Interviewer: A loop aspartate on the target sits among the antibody's aromatic side chains. The target is a fibronectin type-III domain-containing protein from Maribacter sp. ACAM166: MNLVWKSEDFDNDIIGYNVYFGESTDPTLFETDVVETRFNGIAVNPGKTYYWNIVTKNSIGNESVSPIFTFTVG

The starting antibody Fv is: VH: QVQLVQSGAEVKKPGASVKVSCKASGYTFIDHSIHWVRQAPGQGLEWMGWISPRSGSTNYTQMFQGRVTMTRDTSISTAYMEVSRLRSDDTAVYYCARHERDPRSFWTLDVWGKGTTVTVSS VL: QSALTQPPSASGSPGQSVTISCTGTSSDVGSLYYVSWYQQHPGKAPKLMIYEVSKRPSGVPDRFSGSKSGNTASLTVSGLQAEDEADYYCSSVVKSRKLVFGGGTKLTVL

A model of the two together, with the target as the first chain:
């Protein structure tokens, strides 16, 4: 499974992303300091529902928390 | 205990390749990215790039684009760094280092291997 | 040339304090909010001493402290001891999302 997200960087100051992912509706930390707006190769199971979100970090220590996204594997 | 155990010293000729290994123990290997940092004799630390063991994604510094390949084998908790087309100025100690997983930290290298000396000479 | 500039050397007497600076030298270096400091004794691997400007990992004594002002981060070593004689490197991430190290500072205890 590949996660893809979009982020606007008008100030050119975003330096990375933390990825939260899991089967809980409050997903836990999965990967830190991702540099691209995608994360590939996540193992998933058929029939399971997953939840995920992104925390964006900038160069002055500000964070932006995305909504929680969800999908079910068919 | 958390540790990174690196492969032994290498002596190479110009034009050859070298592949250094970094075996992780004491933690969940796929939860922490691995950085590679080199240090030429008498010089400072130079960041080469990193790999996510979970995804296999890599990020290299511009100087090493096209000459470095970072890989991993999750079944044996081991990261690898290969430098091709070696030159005499690639002579250095090559370190692997673990990326801290604390969401409040950023690009922090909390555990280091002891280093692998690579000597490139004719 | 590193995007982070450190003085090549610093010195102090036992029991005194020494401050080592780390200055961002290009627009690619942000505000230095995520600065880390590493200590390296001769022939040894670097050791993390400070992260996120001022935080200490477990096991690092509180006589090591960090701060920043503007584009300059500082490592202060108080109560200087002989074993503090080592090379010290700052690090930060640049806007191109790559890690950079400063050039290093050799700390001598006189």

How should we read the results?

Designer: All structures and outcomes are computed, with no experiment behind them. Numbering is sequential along each chain. Antibody residues are marked heavy or light; the rest, like that aspartate, D33, are the target's.

Interviewer: Heavy S55 in CDR-H2 rests on F39, and heavy F106 in CDR-H3 on I15, G16, D33 and K57. Does heavy S55->V + heavy F106->Y make a better or worse binder?

Designer: A better one, as predicted, so this becomes the working design. Valine reaches G41 as well as F39, and the tyrosine hydrogen-bonds to the I15 backbone. Either could explain the gain.

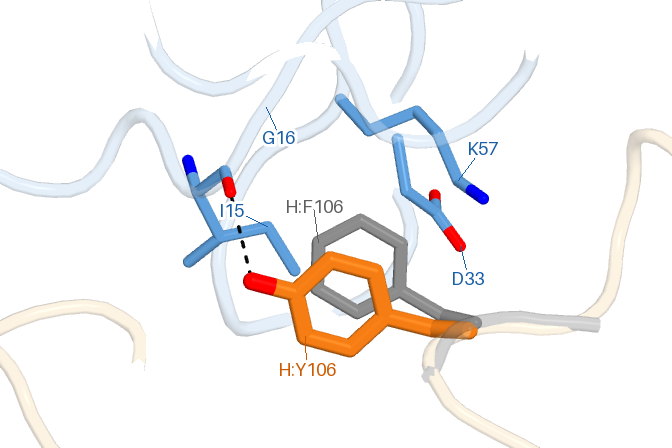
Heavy F106->Y near I15, G16, D33 and K57, with the old side chain gray, the new one orange and target residues blue. Here and below, any dashes link polar atoms that lie close in one sampled model; some don't hold up in repeat predictions, and the text doesn't count them.

Interviewer: Heavy P103 in CDR-H3 touches L29 and makes backbone hydrogen bonds to N18 and K57. Heavy Y106 contacts I15 and D33. Does heavy P103->M + heavy Y106->F favor complex formation?

Designer: The model disfavors it. Phenylalanine lies against I15 and K57, but methionine finds no lasting contact, and heavy S105 loses its bond to K57. Proline may hold this loop in shape, though the changes aren't separated.

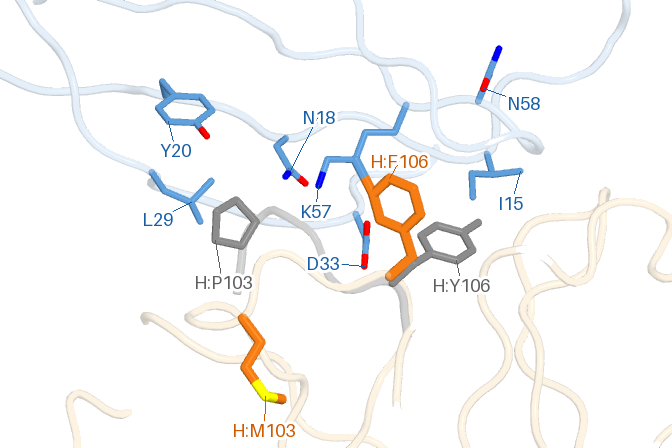
Heavy P103->M + heavy Y106->F near I15, N18, L29 and K57.

Interviewer: Light Y34 in CDR-L1 leans on I15 and G61. What does light Y34->G do to affinity?

Designer: It raises predicted affinity, and we keep it. Glycine makes no stable contact, but heavy Y106 shifts from D33 toward K57 and the N58 backbone, while light V93 reaches I15. Removing the ring probably gives its neighbors room.

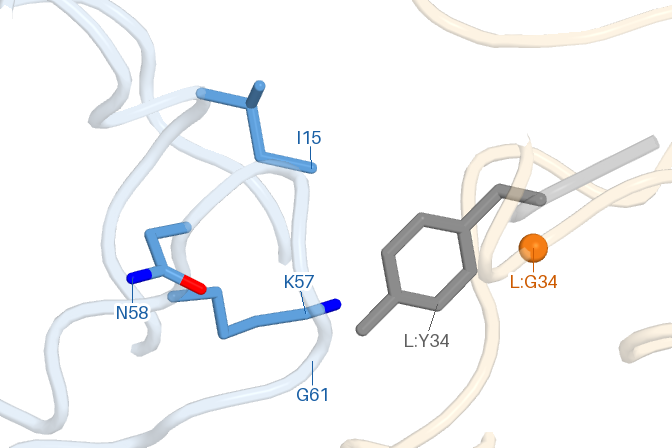
Light Y34->G near I15, K57, N58 and G61.

Interviewer: Heavy S52 in CDR-H2 hydrogen-bonds to E31. Heavy R101 in CDR-H3 lies along L29 and bonds to the backbone of L29 and F30. Does heavy S52->G + heavy R101->A affect binding?

Designer: Yes, predicted binding is far weaker, with no reliable placement of the antibody. Both changes remove hydrogen-bond donors facing the same target loop, so either may be responsible.

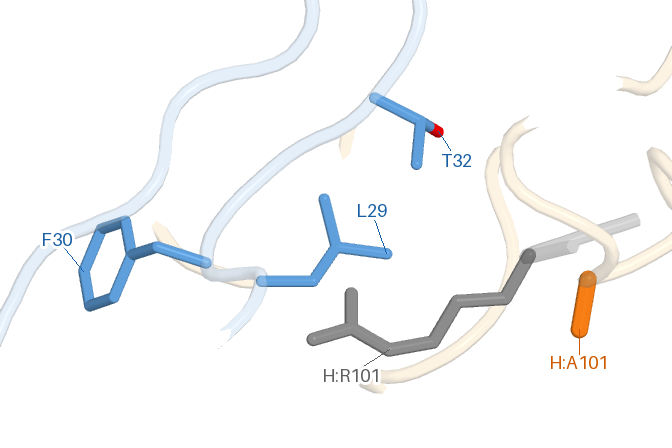
Heavy R101->A near L29, F30 and T32.

Interviewer: Light Y33 in CDR-L1 covers I60 and G61. Better or worse with light Y33->F?

Designer: Neither; the prediction stays comparable, and we retain tyrosine. Phenylalanine covers the same residues, suggesting the hydroxyl adds little.

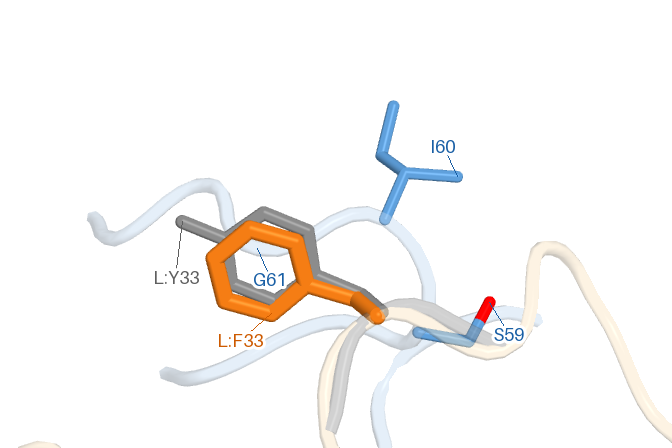
Light Y33->F near S59, I60 and G61.

Interviewer: Heavy R101 holds L29 and F30, while heavy Y106 meets I15, K57 and N58. Is the complex favored by heavy R101->F + heavy Y106->K?

Designer: It is strongly disfavored in the model, which finds no trustworthy arrangement. Phenylalanine cannot donate arginine's hydrogen bonds, and lysine would put positive charge near K57. Both are plausible causes.

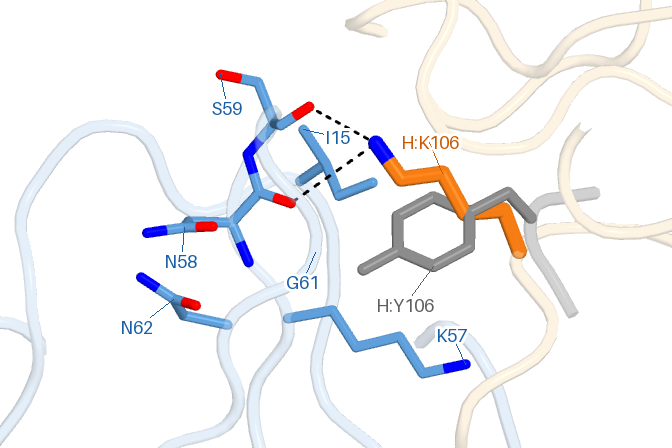
Heavy Y106->K near I15, K57 and N58.

Interviewer: Heavy P103 contacts N18, L29 and K57; neighboring heavy R104 has no persistent partner. What happens to affinity with heavy P103->D + heavy R104->S?

Designer: Predicted affinity drops sharply. Aspartate bonds to N18 and Y20 but gives up L29 and K57, and serine only grazes E63. Losing proline's shape may matter, as may making the loop more negative against an acidic site.

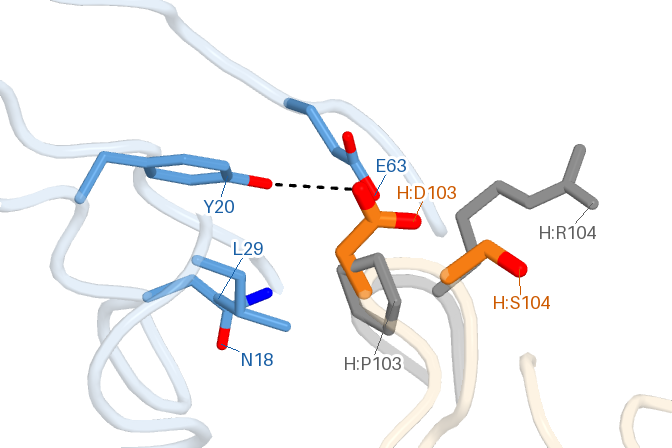
Heavy P103->D + heavy R104->S near N18, Y20, L29 and E63.

Interviewer: Heavy R54 in CDR-H2 forms a salt bridge with E31, bonds to the F30 backbone, and touches F30 and F39. Does heavy R54->K + heavy P103->G, replacing the proline on L29, alter binding?

Designer: Yes, it greatly weakens modelled binding. Lysine keeps F30 but loses E31 and F39. Glycine keeps the backbone bonds but loses L29. Charge and backbone bonds alone appear insufficient, though I can't divide the blame.

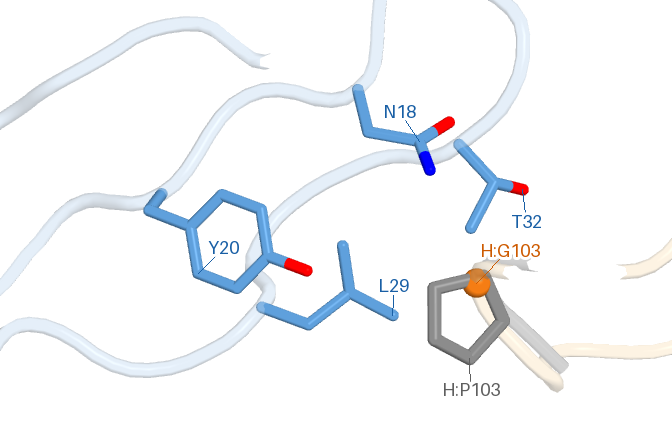
Heavy P103->G near N18, Y20 and L29.

Interviewer: Heavy S33 in CDR-H1 just brushes E31, and heavy Y106 sits by I15, K57 and N58. Is heavy S33->Q + heavy Y106->F a better or worse binder?

Designer: A better one by prediction, and it becomes the working design. The longer glutamine hydrogen-bonds to E31 and to T32's side chain and backbone. Phenylalanine settles against I15, S59 and G61. The new bonds are an appealing explanation, but neither change is isolated.

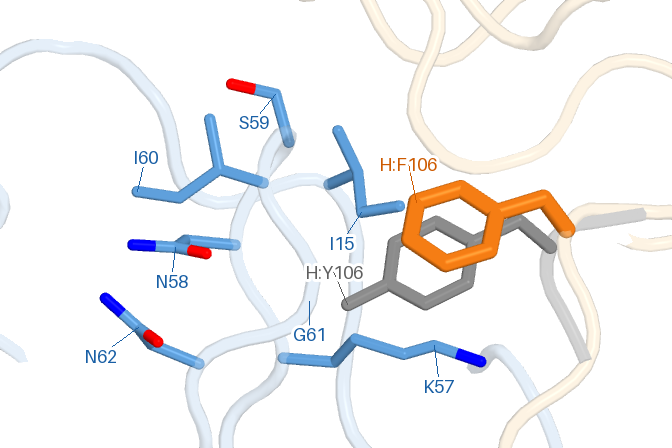
Heavy Y106->F near I15, K57, S59 and G61.

Interviewer: Light G34 has no lasting target contact. Does light G34->Y favor the complex?

Designer: It disfavors it, according to the model. Tyrosine regains I15 and G61, but heavy F106 loses G61, and heavy N59 and heavy W107 lose V35. The rings at light 34 and heavy 106 seem to compete for space.

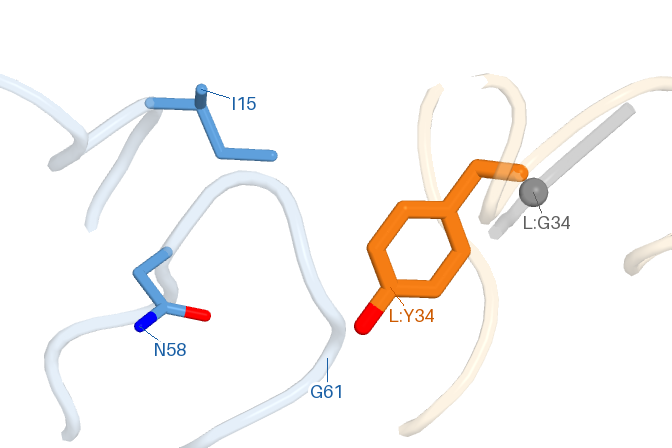
Light G34->Y near I15, N58 and G61.

Interviewer: Heavy S52 bonds to E31. What does heavy S52->R do to affinity?

Designer: It leaves predicted affinity about level, so serine stays. Arginine forms a salt bridge with E31, bonds to the T32 and D33 backbone, and touches V34 and F39. However, heavy Q33 loses E31 and heavy R54 loses F39, so gains and losses probably cancel.

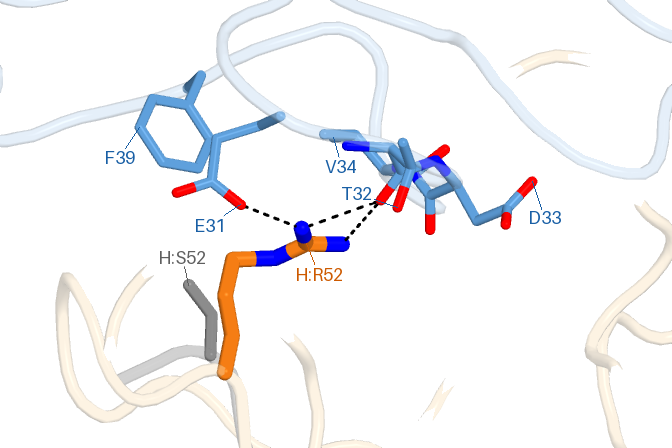
Heavy S52->R near E31, T32, D33, V34 and F39.

Interviewer: Heavy W107 in CDR-H3 lies against D33 and V35. With serine still on E31, does heavy S52->R + heavy W107->R affect binding?

Designer: Yes, computed binding is much weaker. The arginines form salt bridges with E31 and D33 respectively, but heavy 107 loses V35. Since heavy S52->R alone is neutral, losing tryptophan's broad ring is the likely cause.

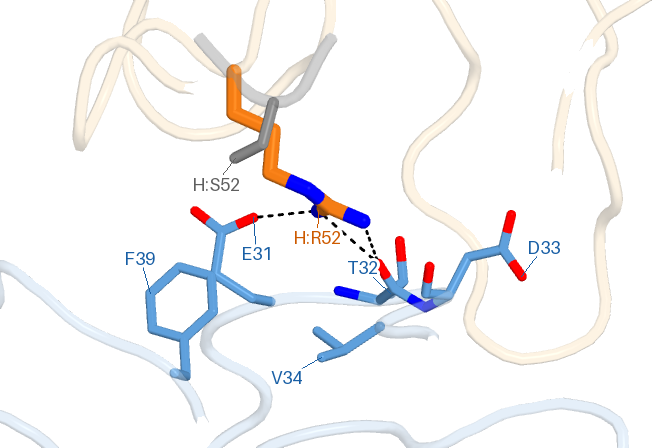
Heavy S52->R near E31, T32, D33 and F39.

Interviewer: Heavy E100 in CDR-H3 skims T32. Better or worse with heavy S52->R + heavy E100->L, again replacing the serine on E31?

Designer: Neither; it is predicted to be comparable and isn't adopted. Arginine behaves as it does alone, and leucine finds no steady partner. The glutamate seems to contribute little here.

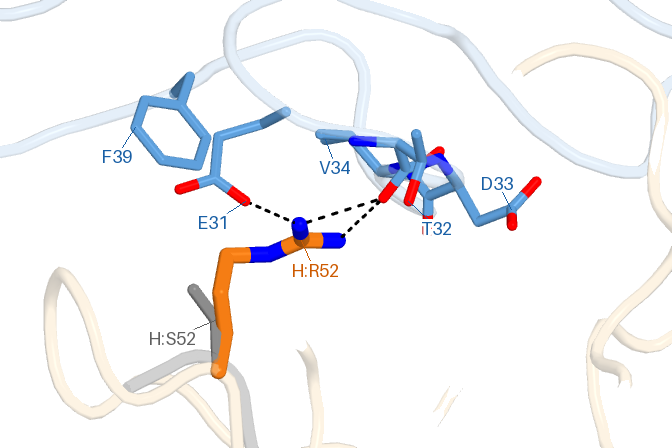
Heavy S52->R near E31, T32, D33 and V34.

Interviewer: Light L99 in CDR-L3 makes no regular target contact, unlike heavy S52 with E31. Is complex formation favored by heavy S52->R + light L99->G?

Designer: It is disfavored in the prediction. Arginine again pairs with E31, and glycine stays off the target. The contacts don't explain the decline; the leucine may support the antibody's own loops.

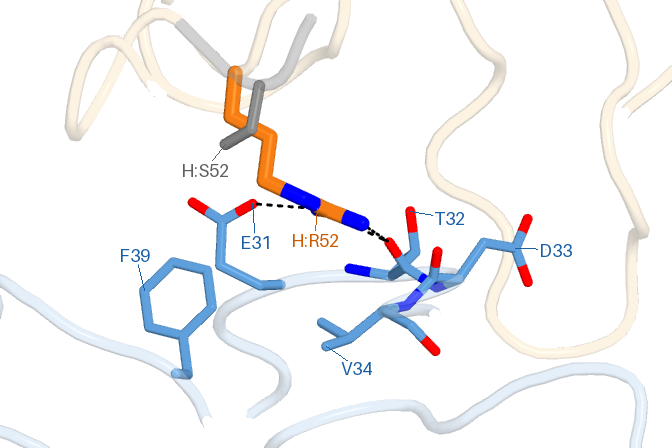
Heavy S52->R near E31, D33, V34 and F39.

Interviewer: Heavy W107 covers D33 and V35, while light G34 stays clear of the target. What does heavy W107->R + light G34->Y do to affinity?

Designer: It lowers expected affinity steeply. Heavy R107 hydrogen-bonds to D33 but loses V35, and the tyrosine again takes G61 from heavy F106. The tyrosine alone costs less, so removing tryptophan probably adds to the harm.

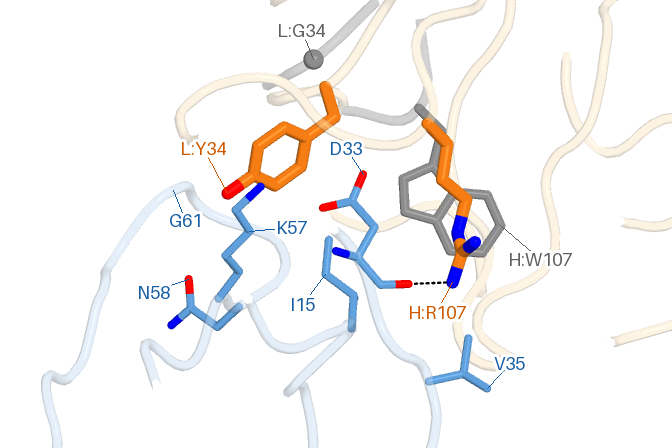
Heavy W107->R + light G34->Y near I15, D33, V35 and G61.

Interviewer: Heavy H99 in CDR-H3 both hydrogen-bonds to D33 and presses against it. Does heavy H99->N do anything to binding?

Designer: Yes, it weakens predicted binding. Asparagine keeps the bond but not the packing, and heavy Q33 loses E31. Histidine's ring probably fills this space better.

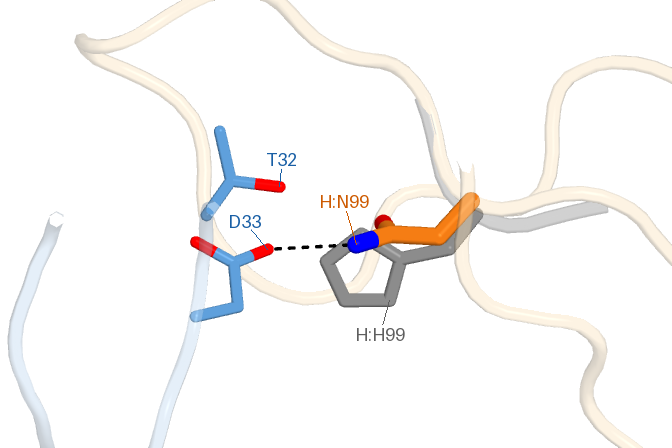
Heavy H99->N near T32 and D33.

Interviewer: Which design comes out best?

Designer: The working design, with heavy S33->Q + heavy S55->V + light Y34->G, and heavy 106 back at phenylalanine. Its interface is confidently modelled, and it is predicted to bind far better than the start: VH: QVQLVQSGAEVKKPGASVKVSCKASGYTFIDHQIHWVRQAPGQGLEWMGWISPRVGSTNYTQMFQGRVTMTRDTSISTAYMEVSRLRSDDTAVYYCARHERDPRSFWTLDVWGKGTTVTVSS VL: QSALTQPPSASGSPGQSVTISCTGTSSDVGSLYGVSWYQQHPGKAPKLMIYEVSKRPSGVPDRFSGSKSGNTASLTVSGLQAEDEADYYCSSVVKSRKLVFGGGTKLTVL

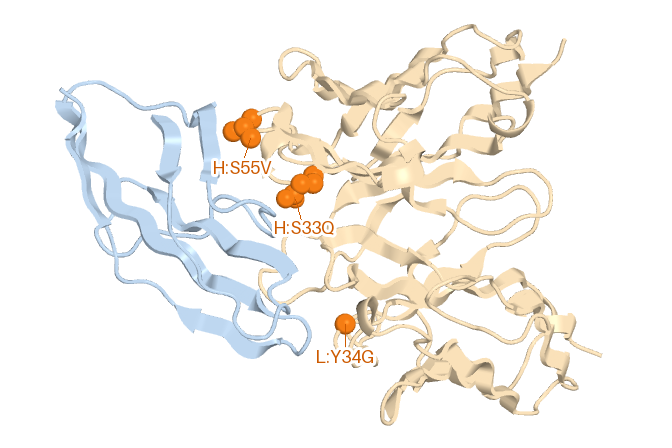
The whole final complex, with the target pale blue, the binder pale orange and side chains that differ from the start as orange spheres.

Interviewer: What does this target want from a binder?

Designer: The predictions favor hydrogen-bond donors along the acidic loop from L29 to D33: glutamine at heavy 33, arginine at heavy 54 and 101, and histidine at heavy 99. Serine suffices at heavy 52. They also favor proline at heavy 103 against L29, and valine at heavy 55 on F39. Apart from heavy 52 and 99, that evidence comes from paired changes.

Around I15, V35 and I60, they favor aromatic packing: phenylalanine or tyrosine at heavy 106 and light 33, and tryptophan at heavy 107, with glycine at light 34 leaving room. They argue against crowding that space, trimming light L99, or trading a well-seated ring for a salt bridge.